# A minibinder against a 2'-5' RNA ligase family protein

The starting design is a 67-residue minibinder that lays a strand, a helix and the loop between them against a mostly helical patch of its target, a 2'-5' RNA ligase family protein from Adhaeribacter. All structures and binding effects described here are computed, not measured.

Target sequence: MLAVASLLDQEYSEKVNKIVIQLDSIFGLKGVQLTPYPHLTWLTTDVSKMSVLKDYLRKLSEQSQPLSARTMGIGIFPGDKPVIYIPILRTREINRFHARLHQEIGEFSDQIGHFYDPNLWMPHLTLALGDTSSWSLAPVLHYLNQFRFDWTMNLDNLCIIKKSGDKFLKEEVYTFGEFVGKK

Starting design: MKIEIKRNEKGKIKELDFYAYDEKGNLVSLEIKFNENVEVDEELVKMYAKAFKKAVKEGRLKPTYKR

Backbone model:
């Protein structure tokens, strides 16, 4: 299972990473650092041939224009180890691109992650996961409450993030509108 | 443990700077900044102080030279 994602631009990647570092320093929350690239996950998938996926993403990226992604607020996915995140608004532009990826990757993939079905998908930027606690949630949310996370970002790439050992590695990043020039 | 509280012109806390020596004698510190959207009262200062003491005990803070 791998992720098809867009990395945040440098400005917003630095903003997210600054917050992630503070959550680590204050509360010892390190789980999100296993994927040290702030990103939006469009979907997760299993493919039998990685080359097919890479060719698809490369071609799609060459013909794509940057997407506007708007964030606002703070969310949690509840549980014993809650996920704390910045919601991304499901604008018409975001929904159309996600639906295209879901449909077209679905034509050659073995499986797409259940929660990335267009009727279930909740796009977000993860701030903390894996080592969170329901008991410490309140002080973490108090610290985060000072931020509105009212951002308008440009997403200008597609990349593959996959697990390698205990960490997640990104593959080559395909920038929108750029010809990669490979076979 | 030493705590420095910095306030803005309205008297609201804008920064907490914590300092302590860890078990190896190294000076460690933690700086927590707040903007005007949140209020930090004495109970919250105590909460952040507990978080800092825990970070020191757990060795999560790198040695620093501040003074």
């Amino acid at each position: 299972m791998l992720a098809v994602a867009s990395l945040l631009d440098q400005e917003y990647s630095e903003k997210v990473n600054k917050i992630v570092i503070q959550l680590d320093s204050i509360f010892g929350l390190k789980g999100v650092q296993l994927t040290p690239y702030p990103h939006l996950t469009w979907l997760t998938t299993d493919v039998s041939k990685m080359s097919v996926l890479k060719d698809y993403l490369r071609k799609l990226s060459e013909q794509s224009q940057p997407l506007s992604a708007r964030t606002m607020g703070i969310g949690i996915f509840p549980g014993d180890k809650p996920v704390i995140y910045i919601p991304i608004l499901r604008t018409r532009e975001i929904n159309r691109f996600h639906a295209r990826l879901h449909q077209e990757i679905g034509e050659f993939s073995d499986q797409i992650g259940h929660f990335y079905d267009p009727n279930l998908w909740m796009p977000h930027l993860t701030l903390a996961l894996g080592d969170t606690s329901s008991w410490s949630l309140a002080p973490v949310l108090h610290y985060l409450n000072q931020f509105r996370f009212d951002w308008t970002m440009n997403l200008d790439n597609l990349c593959i993030i996959k697990k390698s050992g205990d960490k997640f590695l990104k593959e080559e990043v395909y920038t929108f509108g750029e010809f990669v020039g490979k076979k | 443990m030493k705590i420095e509280i910095k306030r803005n012109e309205k008297g609201k806390i804008k920064e907490l700077d914590f300092y302590a020596y860890d078990e190896k004698g190294n000076l460690v510190s933690l700086e927590i900044k707040f903007n005007e959207n949140v209020e930090v009262d004495e109970e919250l200062v105590k909460m952040y102080a507990k978080a800092f003491k825990k970070a020191v005990k757990e060795g999560r803070l790198k040695p620093t030279y501040k003074r």

On the binder's third strand, Leu30 and Ile32 meet target Ile26. Binder Lys33, Asn35 and Asn37 hydrogen-bond to target Gln146, while binder Glu39, Leu44 and Tyr48 gather around target His142. Farther along the binder, Arg60 bonds to the backbone of target Asp24 and Ser25.

Each trial mutates the reference, meaning the best design so far, and is judged against it.

## 1. Glutamate 39 to arginine, tyrosine 48 to tryptophan

Together, these mutations seem to diminish predicted affinity. In the reference, the backbone of binder Glu39 hydrogen-bonds to target His142, as does Tyr48 on the binder's first helix. The variant cannot be placed reliably on the target. Tryptophan is bulkier and lacks the hydroxyl, but its effect cannot be separated from the charge reversal in the loop.

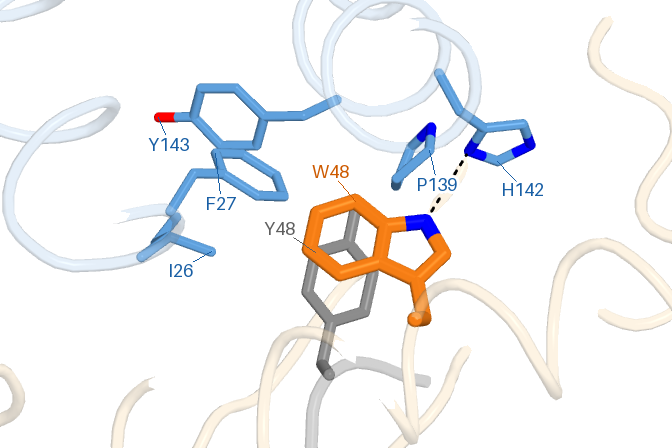
Tyrosine 48 to tryptophan, with the old side chain in gray, the new in orange, and target residues including His142 and Tyr143 in blue. Throughout, dashed lines are the polar contacts of just the one model drawn; the text counts only contacts that most of the models share.

## 2. Asparagine 35 to phenylalanine

With this loop mutation, computed binding deteriorates relative to the reference. Binder Asn35 lies against target Gln146, bonding to it through its own backbone and also bonding to the glutamine's backbone. A phenyl ring offers no hydrogen-bonding group, a plausible cost, although the variant's position is uncertain.

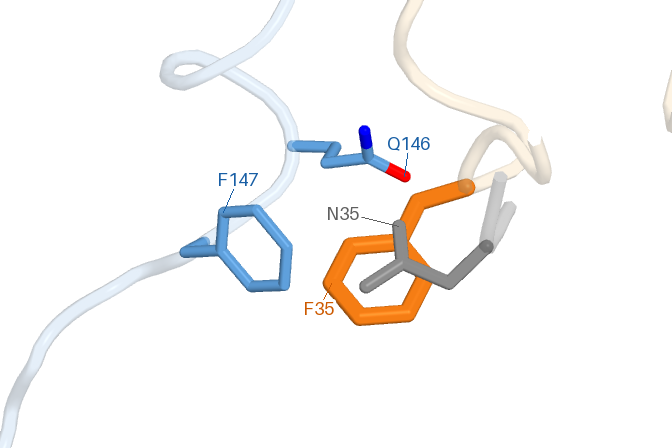
Asparagine 35 to phenylalanine, beside target Gln146 and Phe147.

## 3. Leucine 30 to isoleucine

The isoleucine variant shows decreased predicted affinity. Binder Leu30 rests against target Ser25 and Ile26. Isoleucine is similarly hydrophobic but branches closer to the backbone, so shape may matter here; no dependable model of the complex is available to confirm this.

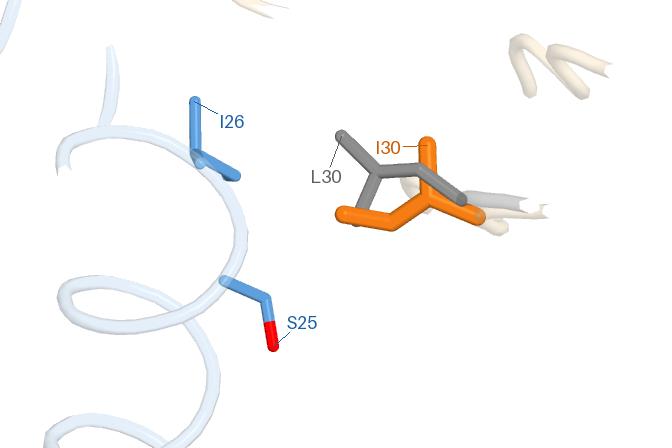
Leucine 30 to isoleucine, overlaid on the reference pose near target Ser25 and Ile26.

## 4. Methionine 47 to leucine, alanine 51 to aspartate

This pair is expected to leave the binder holding the target less tightly. On the binder's helix, Met47 contacts target Pro139 and Ala51 grazes target Ile26. The variant finds no clear placement. Leucine's shorter reach or aspartate's charge near a nonpolar surface could be responsible.

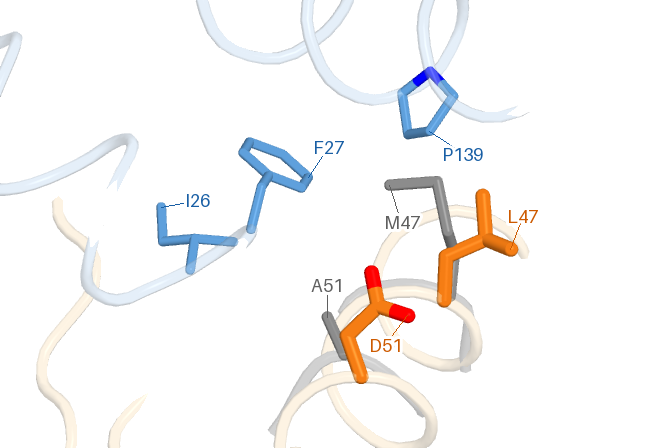
Methionine 47 to leucine and alanine 51 to aspartate, overlaid on the reference pose near target Ile26, Phe27 and Pro139.

## 5. Tyrosine 48 to glutamine, alanine 55 to glutamine

Introduced into the reference, these helix mutations loosen modelled binding. Glutamine can hydrogen-bond, but lacks the ring that binder Tyr48 sets against target His142. Binder Ala55 only brushes target Ser25. The new contacts are unresolved, and neither mutation can be blamed alone.

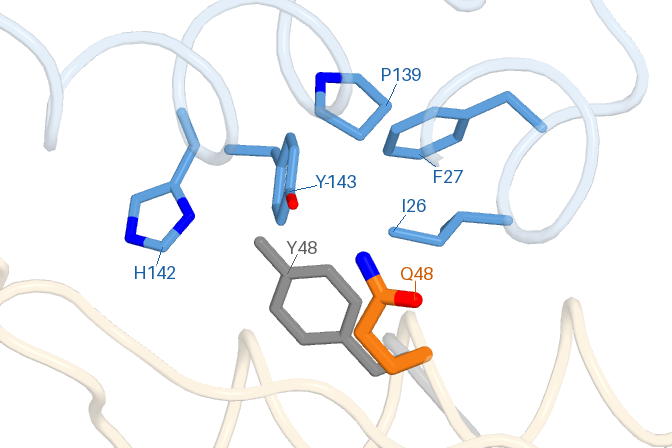
Tyrosine 48 to glutamine, overlaid on the reference pose among target residues including Pro139, His142 and Tyr143.

## 6. Tyrosine 48 to valine

By the model's reckoning, the valine variant is a weaker binder than the reference. Valine has neither the reach nor the hydroxyl to reproduce tyrosine's contacts with target His142, and no convincing bound arrangement emerges. This single mutation suggests that binder Tyr48 matters in itself.

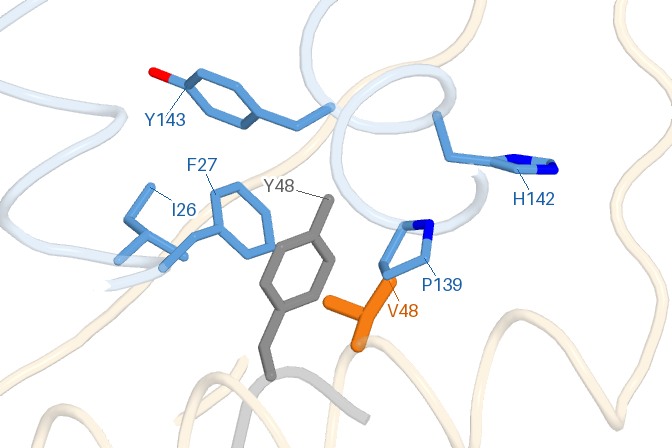
Tyrosine 48 to valine, with target Ile26, Phe27, Pro139, His142 and Tyr143.

## 7. Lysine 33 to tyrosine

Lysine 33 to tyrosine seems to enhance predicted affinity. Both residues hydrogen-bond to target Gln146 through the binder's backbone, so the contacts do not explain the gain. Tyrosine generally suits strands and may steady this one. The variant becomes the reference.

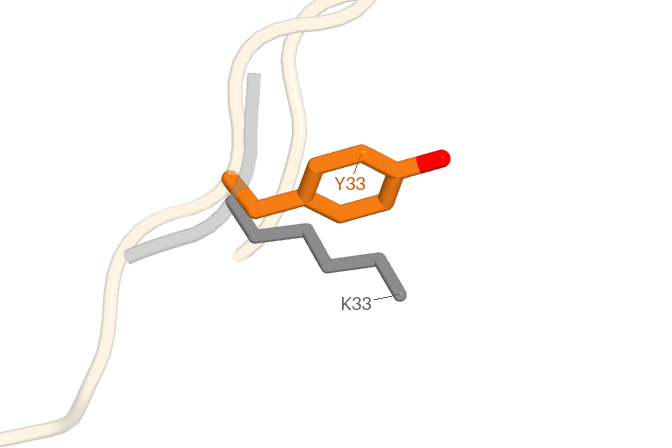
Lysine 33 to tyrosine, with no target residue near enough to be drawn.

## 8. Phenylalanine 34 to tyrosine, alanine 51 to leucine

With these two mutations, predicted binding deteriorates. On the binder's strand, Phe34 skims target His142, Tyr143 and Gln146, whereas Tyr34 skims only Gln146. Binder residue 51 meets target Phe27 as either alanine or leucine, but binder Tyr48 loses its packing against target Tyr143. Added bulk at either site may disturb the fit.

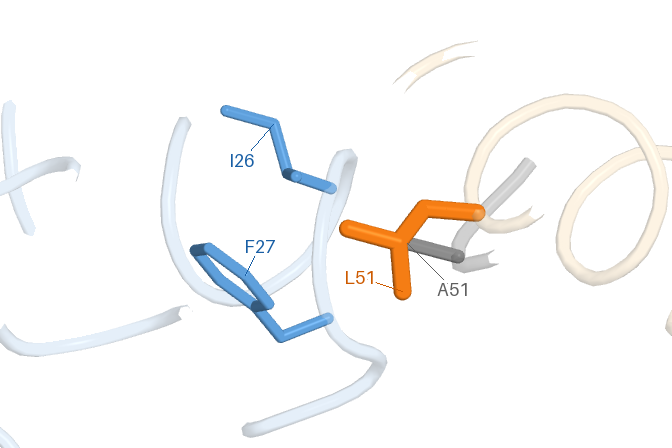
Alanine 51 to leucine, beside target Ile26 and Phe27.

## 9. Leucine 44 to valine, alanine 51 to leucine

This variant has decreased computed affinity relative to the reference. Binder Leu44 and Ala51 lie against target His142 and Phe27 respectively, and their replacements cannot be located with confidence. Valine may be too short. Leu51 also appears in the previous trial, which makes it suspect without isolating its effect.

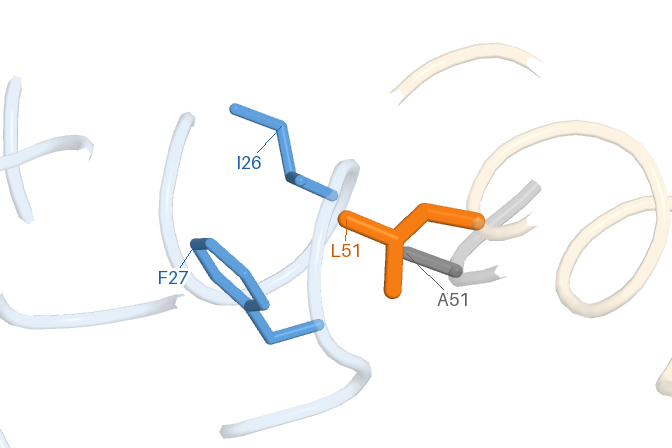
Alanine 51 to leucine, with target Ile26 and Phe27.

## 10. Leucine 44 to methionine

Methionine here is expected to leave the binder holding the target far more tightly. Leu44 touches only target His142, while Met44 also reaches target Pro139. Other binder residues gain as well: Val40 meets target His142, Met47 meets target Ala138, and Tyr48 bonds to the backbone of target Pro139. Binder Leu30 loses contact with target Ser25.

The flexible, unbranched side chain probably lets the helix settle more snugly. Met44 joins Tyr33 in the reference.

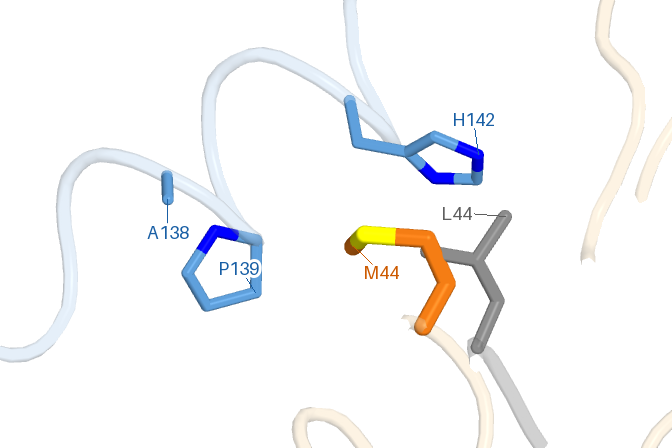
Leucine 44 to methionine, beside target Ala138, Pro139 and His142.

## 11. Valine 38 to methionine, tyrosine 48 to phenylalanine

Built into the reference, these mutations greatly loosen predicted binding. Binder Tyr48 nestles among target Ile26, Phe27, His142 and Tyr143, bonding to His142 and the backbones of target Pro139 and Tyr143. Phe48 retains only packing against Tyr143.

In the binder's loop, Met38 keeps valine's contact with target Gln146 but not with His142. Binder Glu39 and Val40 also lose that histidine, and Met44 loses target Pro139. New contacts from binder Leu30 and Met47 do not compensate. The missing hydroxyl is a likely cause, though Met38 may contribute.

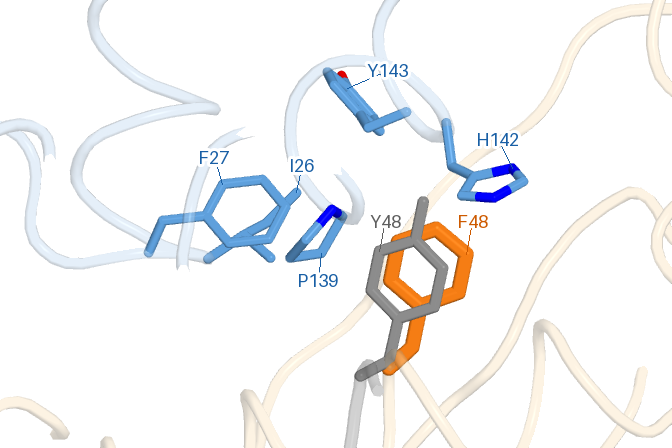
Tyrosine 48 to phenylalanine, among target Ile26, Phe27, Pro139, His142 and Tyr143.

## 12. Asparagine 35 to glutamate, alanine 51 to glutamate

By the model's reckoning, this variant is a far weaker binder than the reference. Binder Glu35 keeps its own backbone bond to target Gln146 but loses the bond to that residue's backbone, perhaps because a carboxylate cannot donate one. Binder Asn37 also releases Gln146, and Met44 leaves target Pro139, although Met47 gains target His142. Binder Glu51 still meets target Phe27, placing a charge against a nonpolar ring. Either mutation could be costly.

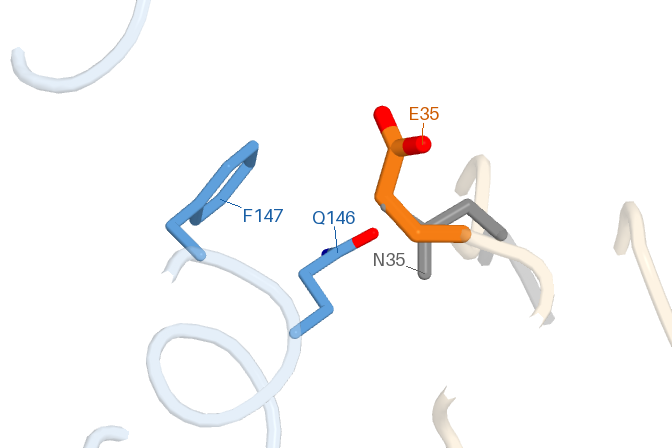
Asparagine 35 to glutamate, beside target Gln146 and Phe147.

## 13. Valine 40 to threonine, threonine 64 to valine

These loop mutations seem to enhance computed affinity. Binder Thr40, similar in shape to valine, stays against target His142 and adds a hydrogen bond to it. Binder Lys50 gains contact with target Trp135. Position 64 has no lasting target contact before or after, so Thr40 is the likelier contributor, though it is not tested alone. Both mutations enter the reference.

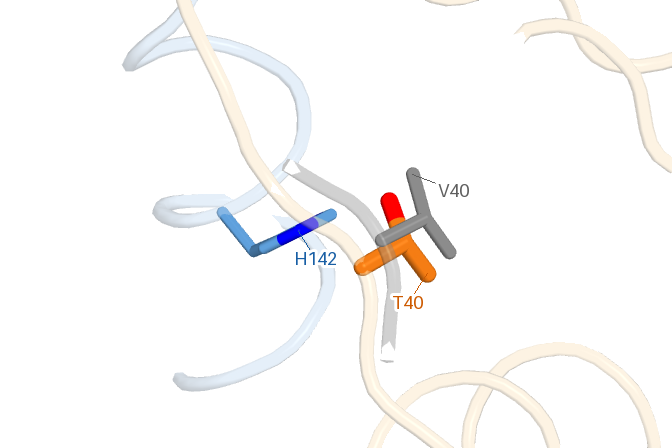
Valine 40 to threonine, beside target His142.

## 14. Asparagine 35 to tyrosine

With tyrosine here, modelled binding deteriorates sharply. Binder Tyr35 retains the main-chain bond to target Gln146, but leans on target Phe147 instead and gives up the bond to the glutamine's backbone. Binder Leu30 gains target Ile26, while Met47 loses target Ala138. As with phenylalanine and glutamate, the replacement apparently cannot stand in for asparagine's small amide.

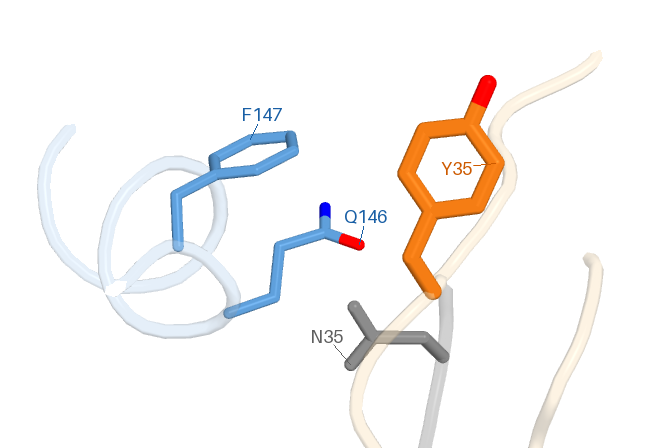
Asparagine 35 to tyrosine, beside target Gln146 and Phe147.

## 15. Isoleucine 32 to arginine

The arginine variant shows greatly decreased predicted affinity. Binder Ile32 extends from the strand to target Ile26 and Tyr143. A long, charged side chain presumably suits this hydrophobic patch poorly, though the variant yields no trustworthy complex to inspect.

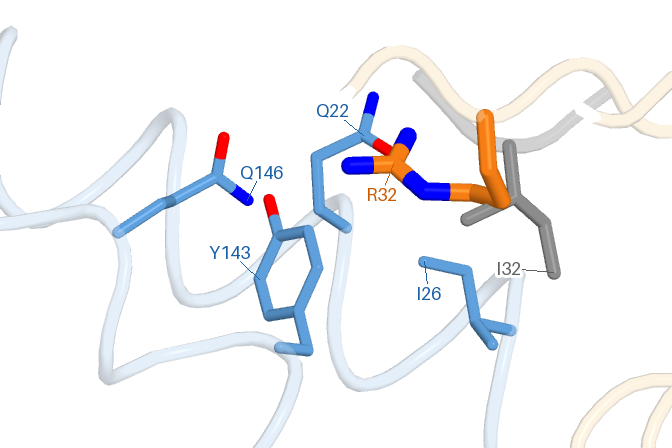
Isoleucine 32 to arginine, with target Gln22, Ile26, Tyr143 and Gln146.

## 16. Valine 38 to glutamate

Glutamate in this loop is expected to leave the binder holding the target far less tightly. Binder Glu38 preserves valine's contacts with target His142 and Gln146 and adds hydrogen bonds to target His142 and Asn145. However, binder Thr40 loses its bond to the histidine, and Lys50 parts from target Trp135. The new bonds may not repay these losses and the cost of partly burying a charge.

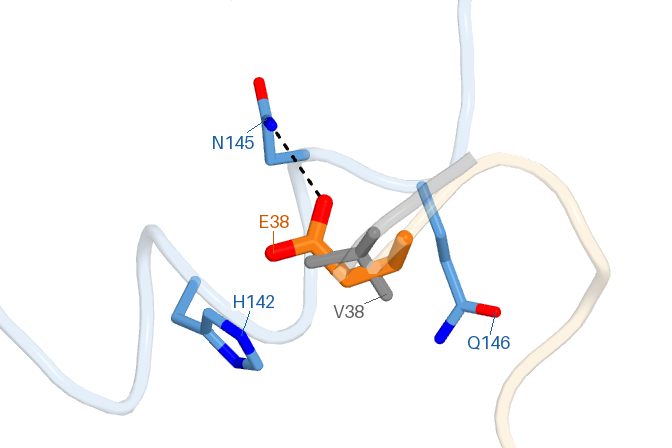
Valine 38 to glutamate, beside target His142, Asn145 and Gln146.

## The resulting design

The best design comes from trial 13 and is predicted to bind far better than the start, with a confidently modelled interface. It carries lysine 33 to tyrosine, valine 40 to threonine, leucine 44 to methionine and threonine 64 to valine.

Final design: MKIEIKRNEKGKIKELDFYAYDEKGNLVSLEIYFNENVETDEEMVKMYAKAFKKAVKEGRLKPVYKR

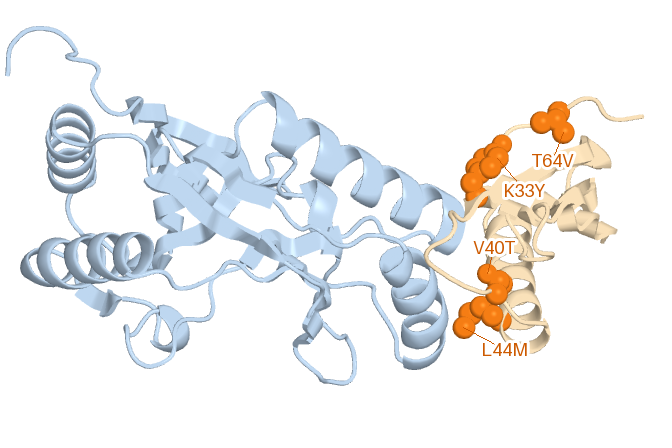
The final complex, with the target in pale blue, the binder in pale orange and the mutated side chains as orange spheres.

## What this target wants from a binder

The predictions favor surrounding target His142 with both packing and neutral hydrogen-bonding groups. On the binder, this means a ring with a hydroxyl at Tyr48, a flexible hydrophobe at Met44 that also reaches target Pro139, and probably a small hydroxyl side chain at Thr40. Target Gln146 is best served by binder Asn35 and Asn37 and the backbone of position 33, where tyrosine is preferred to lysine. Near target Ile26, the favored binder residues are the nonpolar Leu30 and Ile32.

The predictions disfavor arginine at binder position 32, glutamate at 38, and every tested replacement of Asn35 or Tyr48. Keeping binder Ala51 small beside target Phe27 also looks prudent, although that evidence comes only from paired mutations.